# One antibody, one target, one mutation at a time

The target is the protein SprT-like protein from Staphylococcus, and the binder is an antibody Fv, a heavy-chain and a light-chain variable domain. Every structure and every binding effect described here is computed from models; none has been measured. Residues are numbered sequentially along each chain.

Target sequence: MNNQELQKLTESIAMNDFNQPFQHRVFFNKRLRTTGGRYMLESHHIEINPKQYETYGKQALIDIIKHELCHYFLHIEGKGYQHKD

Starting design, heavy-chain and light-chain: VH: DVQLQESGPSLVKPSQTLSLTCSVTGDSSRRGIWSWIRKFPGNRLEYMGYVLSRRFANYNPSLKSRISITRDTSKNQYYLDLNSVTTEDTATYYCANLVLSYWGQGTLVTVSA VL: DIVLTQSPATLSVTPGNSVSLSCRASQSISNYLHWYQQKSHESPRLLIKAASTLESGIPSRFSGSGSGTDFTLSINSVETEDFGMYFCQQFKSLPLTFGGGTKLEIK

Predicted complex (target, then binder):
Amino acid sequence: MNNQELQKLTESIAMNDFNQPFQHRVFFNKRLRTTGGRYMLESHHIEINPKQYETYGKQALIDIIKHELCHYFLHIEGKGYQHKD
Amino acid sequence: DVQLQESGPSLVKPSQTLSLTCSVTGDSSRRGIWSWIRKFPGNRLEYMGYVLSRRFANYNPSLKSRISITRDTSKNQYYLDLNSVTTEDTATYYCANLVLSYWGQGTLVTVSA
Amino acid sequence: DIVLTQSPATLSVTPGNSVSLSCRASQSISNYLHWYQQKSHESPRLLIKAASTLESGIPSRFSGSGSGTDFTLSINSVETEDFGMYFCQQFKSLPLTFGGGTKLEIK
């Protein structure tokens, strides 16, 4: 799975499970060693450890994406970006 | 026009499981994410957790061995189970959305012998 | 867990005067802090989002300021309906945590 496929998967999960668009970037970061993924507060992007998909398959990857999207939407909606006039 | 309503018993005996239901109306998509929060006597609020799917929930680590949050999508209902309760679990229990901008009315649960 | 410490525990004020309520975080939470009002027998009501953004439908006499570890809720010209409990809540990281509250009461 490449970064474009990861981006599409993440956008699909955001709409299907959160009913909101994911509007930032997600990509694999091979330098992640102890964590499955992380959400970056300043840029609002998500990084995924590629070993999650390689070792544990697609369901493990989806669960990590959902976890990071919870942080993303908690911060985006909490700041009011989506309904700002 | 989403509304949240908690329901369940108001009295639970120590060592039993506390079970509550959050009923969601006005959400035609049935894809909302709902959390549980409780308020103890003395006005301390505690975030308990949320459920995303049958296989994904996030719990406050303080409760992780005792708590289960589940959902029934067909009924648009969300369930809190708290095992092995003590009198220290006496609180008003609320359901709310993920970002805590909409809250139910709350239901008082007393744990007493 | 991120600990939020609110002060004072109780604040007595005559209607028409202004007040400030404090919330201090145990570590930097940037601006990821909400303020809530809770009156007796009611659910919490969101007042201020992300330290300083007034929630829709909240009177303009409410305002929030601060970033990092020190946050303030201000009420300009307190009205009788403003009496009750006020809580801060951080949303930087899970678990979400709340301050211990400040009771605003009539002097």
């Amino acid at each position: 799975m490449n970064n474009q496929e990861l981006q599409k998967l993440t956008e699909s999960i955001a709409m299907n499970d959160f009913n909101q668009p994911f509007q930032h970037r997600v990509f694999f970061n091979k330098r992640l060693r102890t964590t499955g993924g992380r959400y970056m507060l300043e840029s609002h992007h998500i990084e995924i450890n590629p070993k999650q998909y390689e070792t544990y398959g697609k369901q493990a990857l989806i669960d990590i994406i959902k976890h990071e999207l919870c942080h993303y939407f908690l911060h985006i909606e909490g700041k009011g970006y989506q309904h700002k006039d | 026009d989403v509304q949240l309503q908690e329901s369940g018993p108001s009295l639970v005996k120590p060592s039993q499981t506390l079970s509550l239901t959050c009923s969601v109306t006005g959400d035609s998509s049935r894809r909302g994410i709902w959390s549980w929060i409780r308020k103890f006597p003395g006005n301390r609020l505690e975030y308990m957790g949320y459920v995303l799917s049958r296989r994904f929930a996030n719990y406050n680590p303080s409760l992780k061995s005792r708590i289960s949050i589940t959902r029934d999508t067909s009924k648009n209902q969300y369930y809190l189970d708290l095992n092995s309760v003590t009198t220290e679990d006496t609180a008003t229990y609320y359901c709310a959305n993920l970002v805590l901008s909409y809250w139910g009315q709350g239901t008082l649960v007393t744990v007493s012998a | 867990d991120i600990v939020l410490t609110q002060s004072p525990a109780t604040l007595s004020v005559t209607p028409g005067n202004s007040v400030s309520l404090s919330c201090r975080a145990s570590q930097s939470i940037s601006n990821y802090l909400h303020w809530y009002q809770q009156k007796s027998h009611e659910s919490p009501r969101l007042l201020i989002k992300a330290a300083s953004t007034l929630e829709s439908g909240i009177p303009s006499r409410f305002s929030g300021s601060g970033s990092g570890t020190d946050f303030t809720l201000s009420i300009n010209s307190v009205e009788t309906e403003d009496f009750g409990m006020y809580f801060c809540q951080q949303f930087k990281s899970l678990p979400l945590t709340f301050g211990g509250g400040t009771k605003l009461e009539i002097k």

## How the starting design sits

The starting design lies mainly against the target's helices. Heavy-chain I33 and L52 cover target F18, with L52 also reaching K66. Heavy-chain Y50 rests on target C70, F56 on D63 and H67, and V99 on L74 and E77.

The light-chain covers the neighboring surface. The side chain of Y32 hydrogen-bonds to the backbone of target L41 and lies against L41, H75 and K79. F91 nestles among target L74, H75 and G78, while its own backbone, like that of K92, hydrogen-bonds to H75. Around them, H34 touches target G78, A50 touches K79, K92 touches L41, L94 touches H71 and L96 touches L74.

## Light-chain N31I with Y32F

Problem: Two neighbors in CDR-L1 change together. N31I replaces a polar side chain with a greasy one, and Y32F removes only a hydroxyl. What does the pair do to predicted binding?

Solution: Predicted affinity falls, so the starting design remains the best design so far. N31 has only slight contact with target K79, but Y32 bonds to the backbone of L41 and packs against L41, H75 and K79. The model places neither new side chain with confidence. Phenylalanine cannot make the hydroxyl's hydrogen bond, which may contribute, but the two mutations are not separated.

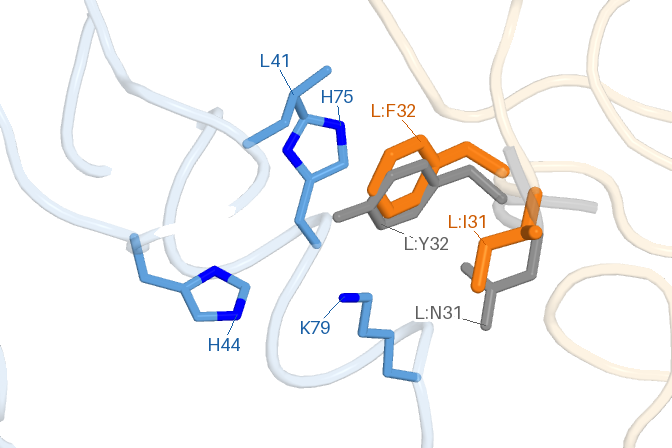
Light-chain Y32F and N31I near target L41, H44, H75 and K79, with the old side chains gray, the new ones orange and the target's residues blue. Here and below, any dashes link polar atoms that lie close in one sampled model; the text follows the consensus of the predictions, so the two can differ.

## Heavy-chain S29A with F56W

Problem: S29A trims a hydroxyl in CDR-H1, while F56W puts a larger aromatic ring in CDR-H2. Does the double mutant gain on the starting design?

Solution: It ranks about level, and neither mutation is carried forward. Residue 29 has no steady target contact before or after. F56 packs on target D63 and H67; W56 keeps H67 but exchanges D63 for K66. A plausible reading is that one aromatic ring substitutes for another here.

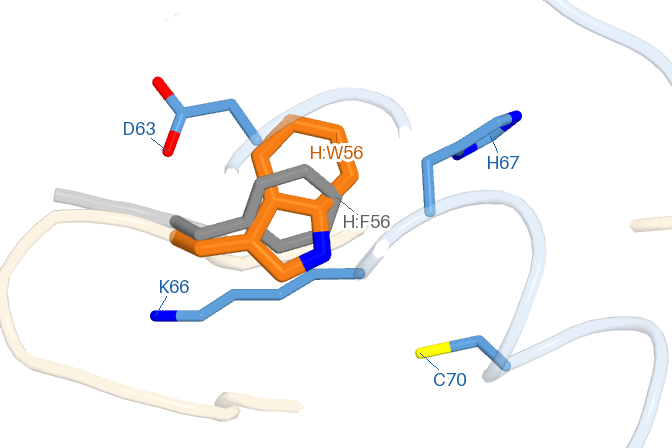
Heavy-chain F56W near target D63, K66, H67 and C70.

## Light-chain Y32H

Problem: Y32H acts alone in CDR-L1, replacing a phenol with a smaller, more polar ring. Can histidine do tyrosine's work?

Solution: The mutation is computed to be unfavorable, and Y32 stays. Tyrosine's hydrogen bond to the backbone of target L41, and its packing on L41, H75 and K79, have no confidently modelled replacement. Histidine's smaller ring probably offers less surface for that packing.

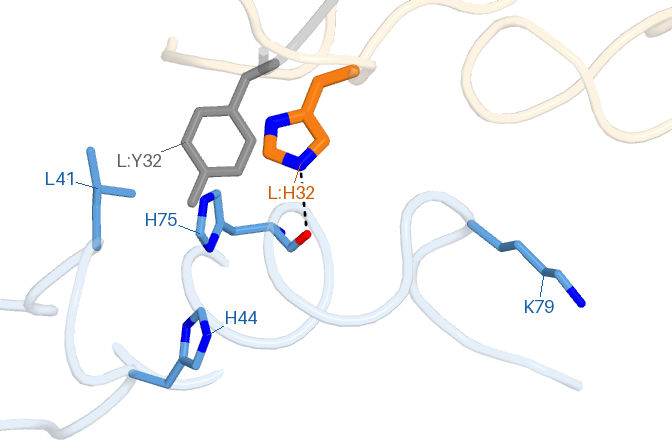
Light-chain Y32H near target L41, H44, H75 and K79.

## Heavy-chain Y50P

Problem: In CDR-H2, Y50P exchanges a large aromatic side chain for a small, rigid one. How much does the interface depend on the tyrosine?

Solution: Predicted affinity is essentially unchanged, and the best design so far keeps Y50. The tyrosine's packing on target C70 disappears, as does light-chain A50's contact with K79. In return, heavy-chain N58 gains a hydrogen bond to target H67, which may offset the losses.

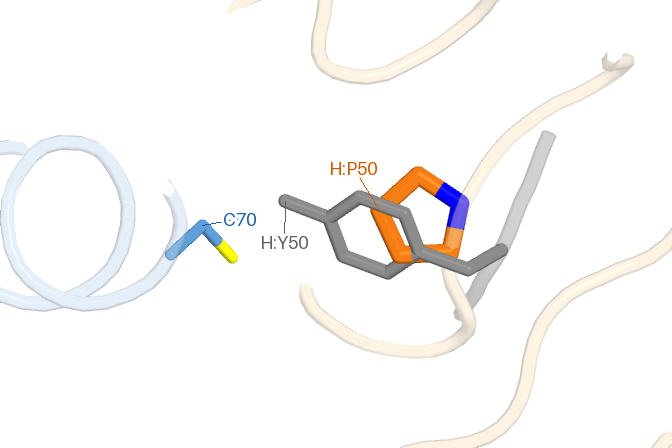
Heavy-chain Y50P near target C70.

## Light-chain A50V

Problem: A50V adds a little greasy bulk in CDR-L2. Is there any benefit in filling more space here?

Solution: This mutant ranks lower, so A50 is retained. Alanine packs on target K79, whereas the model finds no dependable position for valine. The extra bulk may be hard to accommodate, though the contacts alone do not prove it.

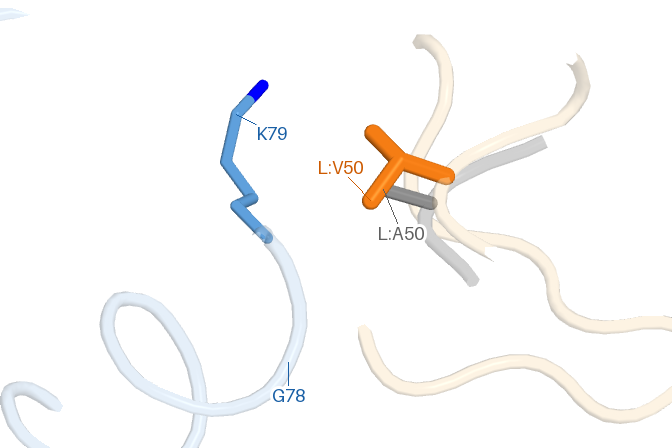
Light-chain A50V near target G78 and K79.

## Light-chain K49R

Problem: Position 49 is a framework residue beside CDR-L2. K49R preserves the positive charge but changes the head group. Does that matter?

Solution: Predicted affinity rises, and K49R is carried forward in the new best design so far. Lysine only grazes target G78 and G80. The arginine side chain hydrogen-bonds to the backbone of target E77 and G78 and packs on G78 and K79. Since both residues are positively charged, arginine's greater hydrogen-bonding capacity is the likelier advantage.

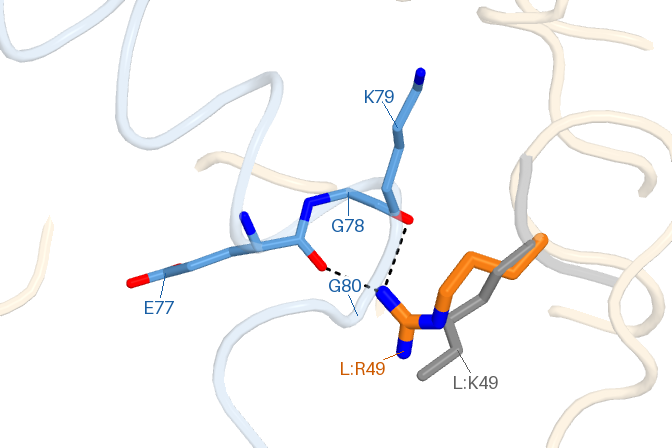
Light-chain K49R near target E77, G78, K79 and G80.

## Light-chain Y32S

Problem: With R49 in place, Y32S strips the aromatic ring from CDR-L1 but leaves a hydroxyl. Is a hydroxyl enough?

Solution: Predicted affinity decreases sharply, and Y32 stays. The tyrosine packs on target L41, H75 and K79; serine has no confident placement. The likely cost is the ring's broad surface, which so small a side chain cannot supply.

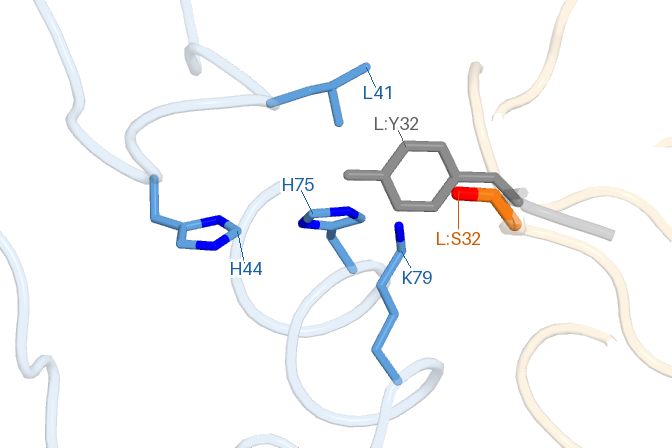
Light-chain Y32S near target L41, H44, H75 and K79.

## Heavy-chain R30K with light-chain F91S

Problem: R30K is a like-charged swap in CDR-H1, while F91S replaces an aromatic ring in CDR-L3 with a small polar group. What happens when both are made?

Solution: The double mutant ranks far lower and is set aside. R30 has only a marginal contact with target N19. F91 packs on target L74, H75, G78 and K79, and its backbone hydrogen-bonds to H75. Neither replacement is confidently placed. Loss of the aromatic surface is a reasonable suspect, but this mutant cannot assign the blame.

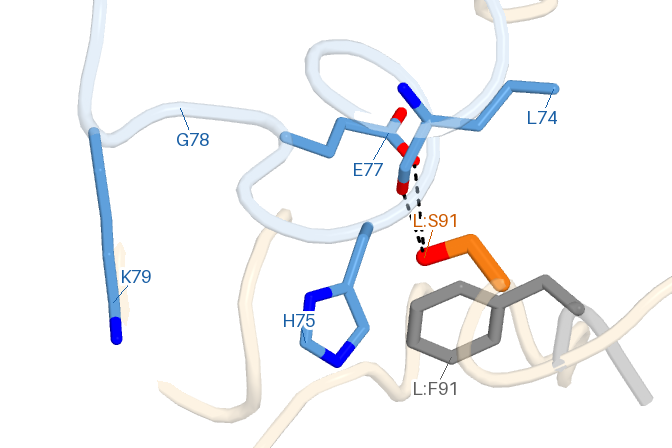
Light-chain F91S near target L74, H75, E77, G78 and K79.

## Light-chain R49Y

Problem: R49Y returns to the framework position, replacing a charged side chain with an aromatic one. Will a ring serve as well as arginine?

Solution: It is computed to be strongly unfavorable, and R49 remains. Arginine's hydrogen bonds to the backbone of target E77 and G78, and its packing on G78 and K79, give way to a tyrosine without a confident pose. Tyrosine probably cannot reproduce arginine's several hydrogen bonds.

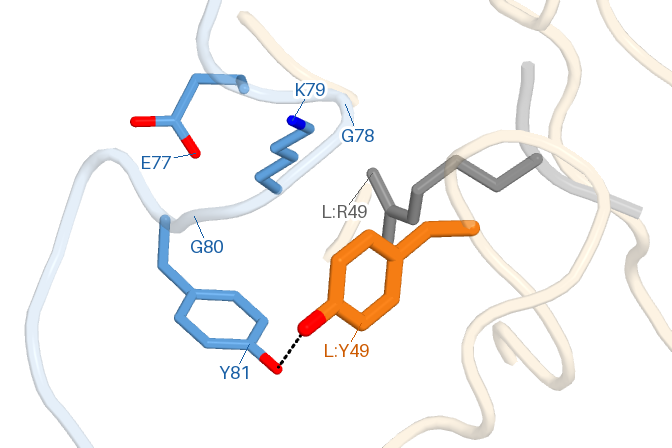
Light-chain R49Y near target E77, G78, K79, G80 and Y81.

## Light-chain R49N

Problem: R49N keeps a polar side chain but makes it shorter and uncharged. Is polarity alone sufficient?

Solution: Predicted affinity falls, so arginine is kept again. Asparagine makes only faint contact with target G78, K79 and G80, and the hydrogen bonds to the backbone of E77 and G78 are gone. Its shorter reach is a likely reason.

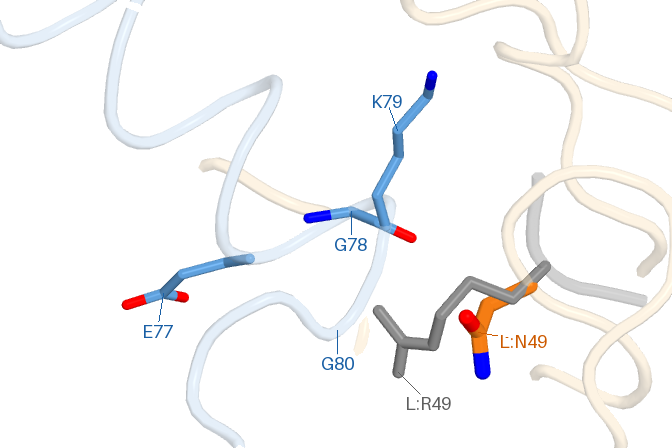
Light-chain R49N near target E77, G78, K79 and G80.

## Heavy-chain Y102L

Problem: Y102L replaces an aromatic residue near the end of CDR-H3 with an aliphatic one. Can this residue change freely?

Solution: The mutant ranks far lower, and Y102 stays. The tyrosine has no steady contact with the target, and the leucine has no confident pose, so the contacts do not explain the size of the drop.

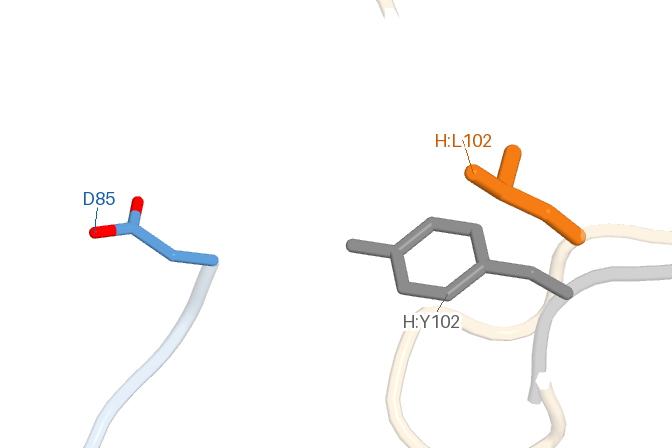
Heavy-chain Y102L near target D85, with the variant laid onto the earlier design's pose.

## Light-chain F91Y

Problem: F91Y keeps the ring in CDR-L3 and adds one hydroxyl. Is this the gentlest of changes?

Solution: Predicted affinity decreases, and F91 is retained. Tyrosine still packs on target L74, H75 and G78, and the backbone bond to H75 survives. Contact with K79 is lost, however, along with N31's hydrogen bond and R49's packing on that same lysine. The added polar group may be poorly suited to this site.

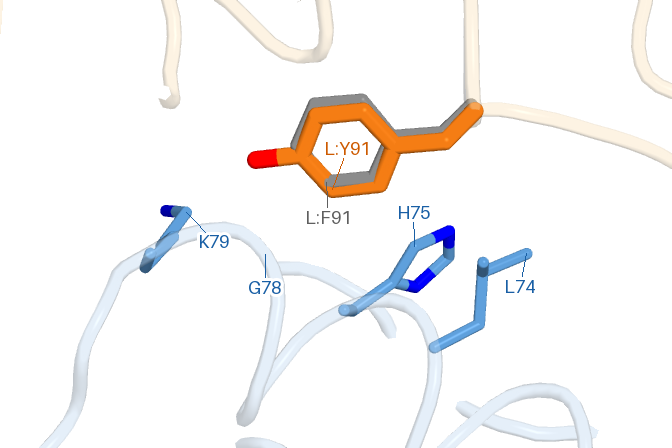
Light-chain F91Y near target L74, H75, G78 and K79.

## Light-chain P95L

Problem: P95L replaces a rigid CDR-L3 residue with a flexible, greasy one. What can it do from a position with no steady target contact?

Solution: It is computed to be favorable, and P95L joins K49R in the new best design so far. L95 makes no steady contact either, but its neighbor L94 gains packing on target C70 and L74. Losing proline's rigidity may let the loop settle differently.

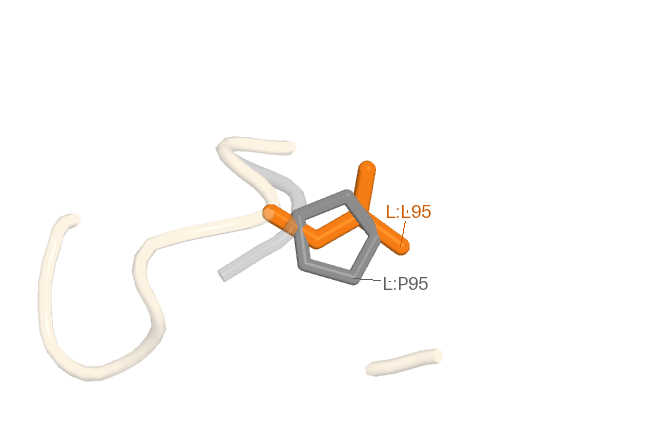
Light-chain P95L, with no target residue close enough to be drawn.

## Light-chain F91H

Problem: F91H offers CDR-L3 a smaller, polar ring. Can new hydrogen bonding compensate for less greasy surface?

Solution: Predicted affinity falls steeply, and F91 stays. Histidine's side chain bonds to the backbone of target L74 and packs on G78, but phenylalanine's packing on L74, H75 and K79 is lost, as is the backbone bond to H75. Heavy-chain R55 gains a salt bridge with target D63, and light-chain A50 reaches G78. Against that, heavy-chain L98 leaves F73, V99 leaves G78, and light-chain N31 loses its bond to K79. The polar gains apparently do not repay the lost packing.

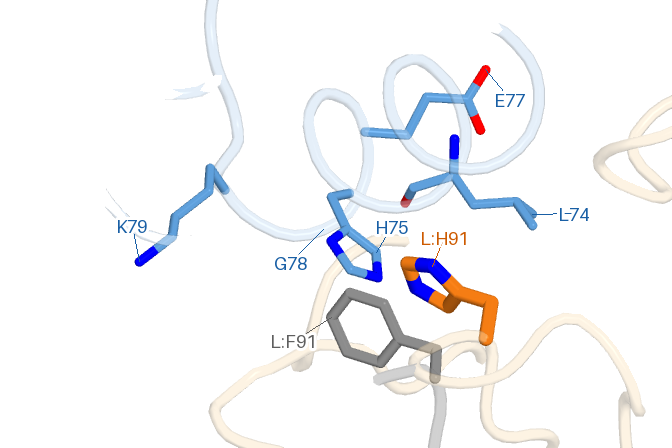
Light-chain F91H near target L74, H75, E77, G78 and K79.

## Heavy-chain I33K with light-chain F91V

Problem: I33K puts a charge in CDR-H1, and F91V leaves a small aliphatic group in CDR-L3. How does the interface respond to both?

Solution: This mutant ranks far lower, and neither mutation is kept. I33 packs on target F18 and C70, while F91 holds its usual place against L74, H75, G78 and K79. Neither new side chain is confidently placed. A charge beside F18 and a smaller group at 91 could each hurt, but their shares are unknown.

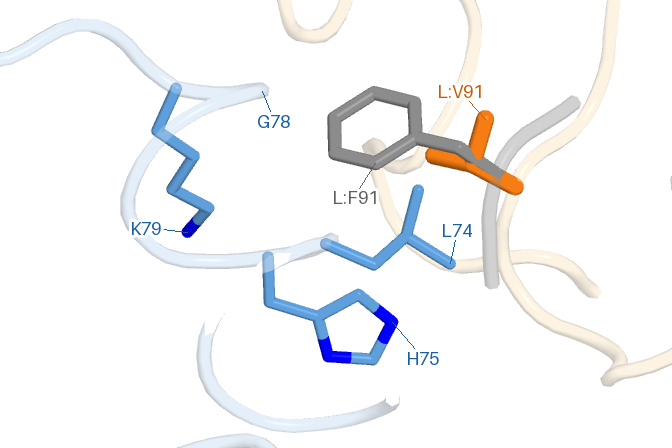
Light-chain F91V near target L74, H75, G78 and K79, with the variant laid onto the earlier design's pose.

## Heavy-chain I33V with N58G

Problem: I33V shortens a greasy side chain in CDR-H1, and N58G removes a side chain in CDR-H2. Does trimming both help or harm?

Solution: Predicted affinity increases, and both mutations enter the new best design so far. V33 keeps target F18 but gives up C70, and N58's faint touch on H67 vanishes. Nearby, S29 now packs on target N19, R31 packs on D17, and G32 forms a backbone-to-backbone hydrogen bond with D17. Less bulk may let CDR-H1 sit closer, but the gain belongs to the pair.

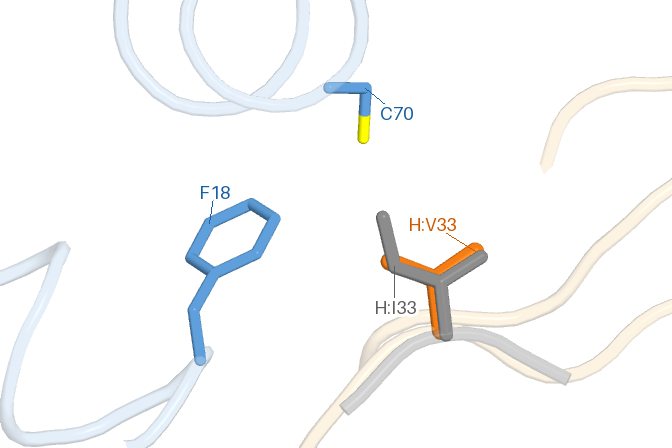
Heavy-chain I33V near target F18 and C70.

## Light-chain L94M

Problem: L94M exchanges one greasy CDR-L3 side chain for a longer, more flexible one. Is the extra reach useful?

Solution: The mutant is predicted to be neither better nor worse, so L94 stays. Methionine keeps target C70 and H71 and adds L74, while K92's backbone gains a hydrogen bond to H71. Y32, however, loses its packing on L41. These changes may roughly cancel.

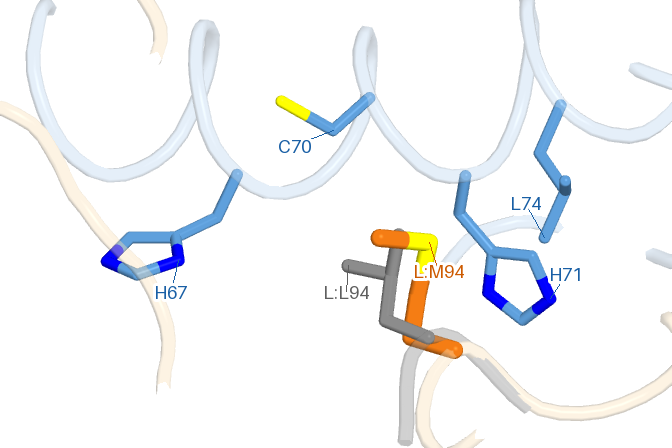
Light-chain L94M near target H67, C70, H71 and L74.

## Heavy-chain S29V

Problem: S29V puts a greasy, branched side chain where a small polar one now sits in CDR-H1. Does it suit the spot?

Solution: Predicted affinity falls, and S29 is kept. Serine packs on target N19, but valine makes no steady contact. A small polar residue may simply be the better partner for asparagine.

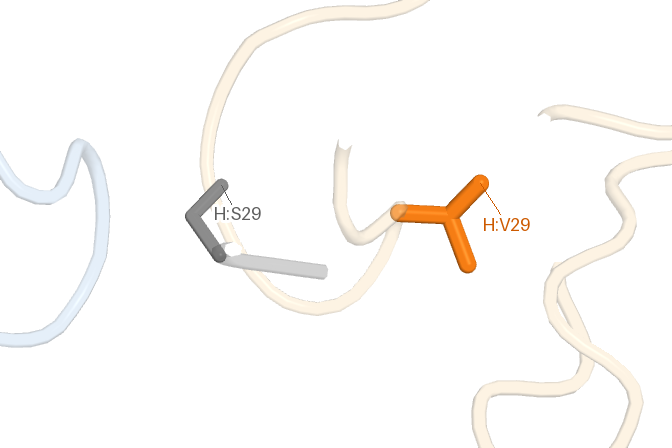
Heavy-chain S29V, with the old binder laid onto the new pose and no target residue close enough to be drawn.

## The overall best design

The overall best design carries light-chain K49R and P95L with heavy-chain I33V and N58G. It ranks far above the starting design, and its modelled interface earns moderate confidence.

Final design, heavy-chain and light-chain: VH: DVQLQESGPSLVKPSQTLSLTCSVTGDSSRRGVWSWIRKFPGNRLEYMGYVLSRRFAGYNPSLKSRISITRDTSKNQYYLDLNSVTTEDTATYYCANLVLSYWGQGTLVTVSA VL: DIVLTQSPATLSVTPGNSVSLSCRASQSISNYLHWYQQKSHESPRLLIRAASTLESGIPSRFSGSGSGTDFTLSINSVETEDFGMYFCQQFKSLLLTFGGGTKLEIK

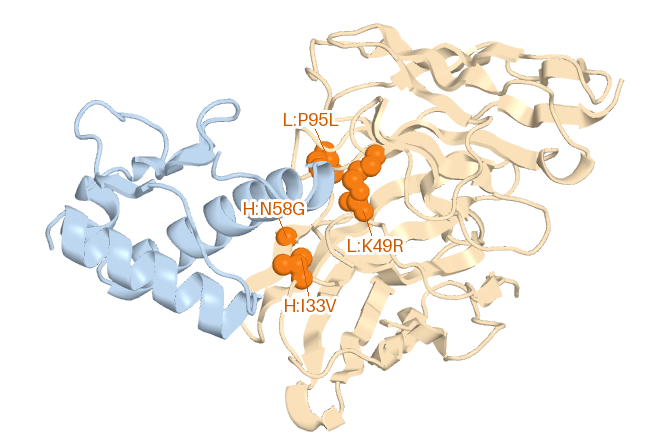
The whole final complex, with the target pale blue, the binder pale orange and the side chains that differ from the start shown as orange spheres.

## What this target wants from a binder

The predictions favor a light-chain anchored by three side chains. Position 32 wants tyrosine, which combines a ring with a hydroxyl: histidine and serine both rank lower alone, and phenylalanine does so alongside N31I. Position 91 wants phenylalanine against target L74, H75, G78 and K79. Tyrosine and histidine fall short alone, while serine and valine fail only in company, so their own effects remain uncertain. Position 49 wants arginine, whose hydrogen bonds to the backbone of E77 and G78 are not matched by lysine, tyrosine or asparagine.

Around these anchors, small A50 is preferred to valine beside K79, and a greasy residue suits position 94, where leucine and methionine rank alike. Leucine at 95 helps without touching the target.

On the heavy-chain, a modest aliphatic residue at 33 faces target F18, though valine's benefit is tied to N58G. Serine at 29 is favored over valine once it meets N19. Position 56 accepts either large aromatic ring, judging by a mutant that also carries S29A, and position 50 tolerates even proline.

What the predictions advise against is shrinking or polarizing the ring at 91, losing the ring at 32, and adding bulk at 50 in the light-chain. They also caution against changing heavy-chain Y102 to leucine, a reminder that a residue without target contacts can still matter.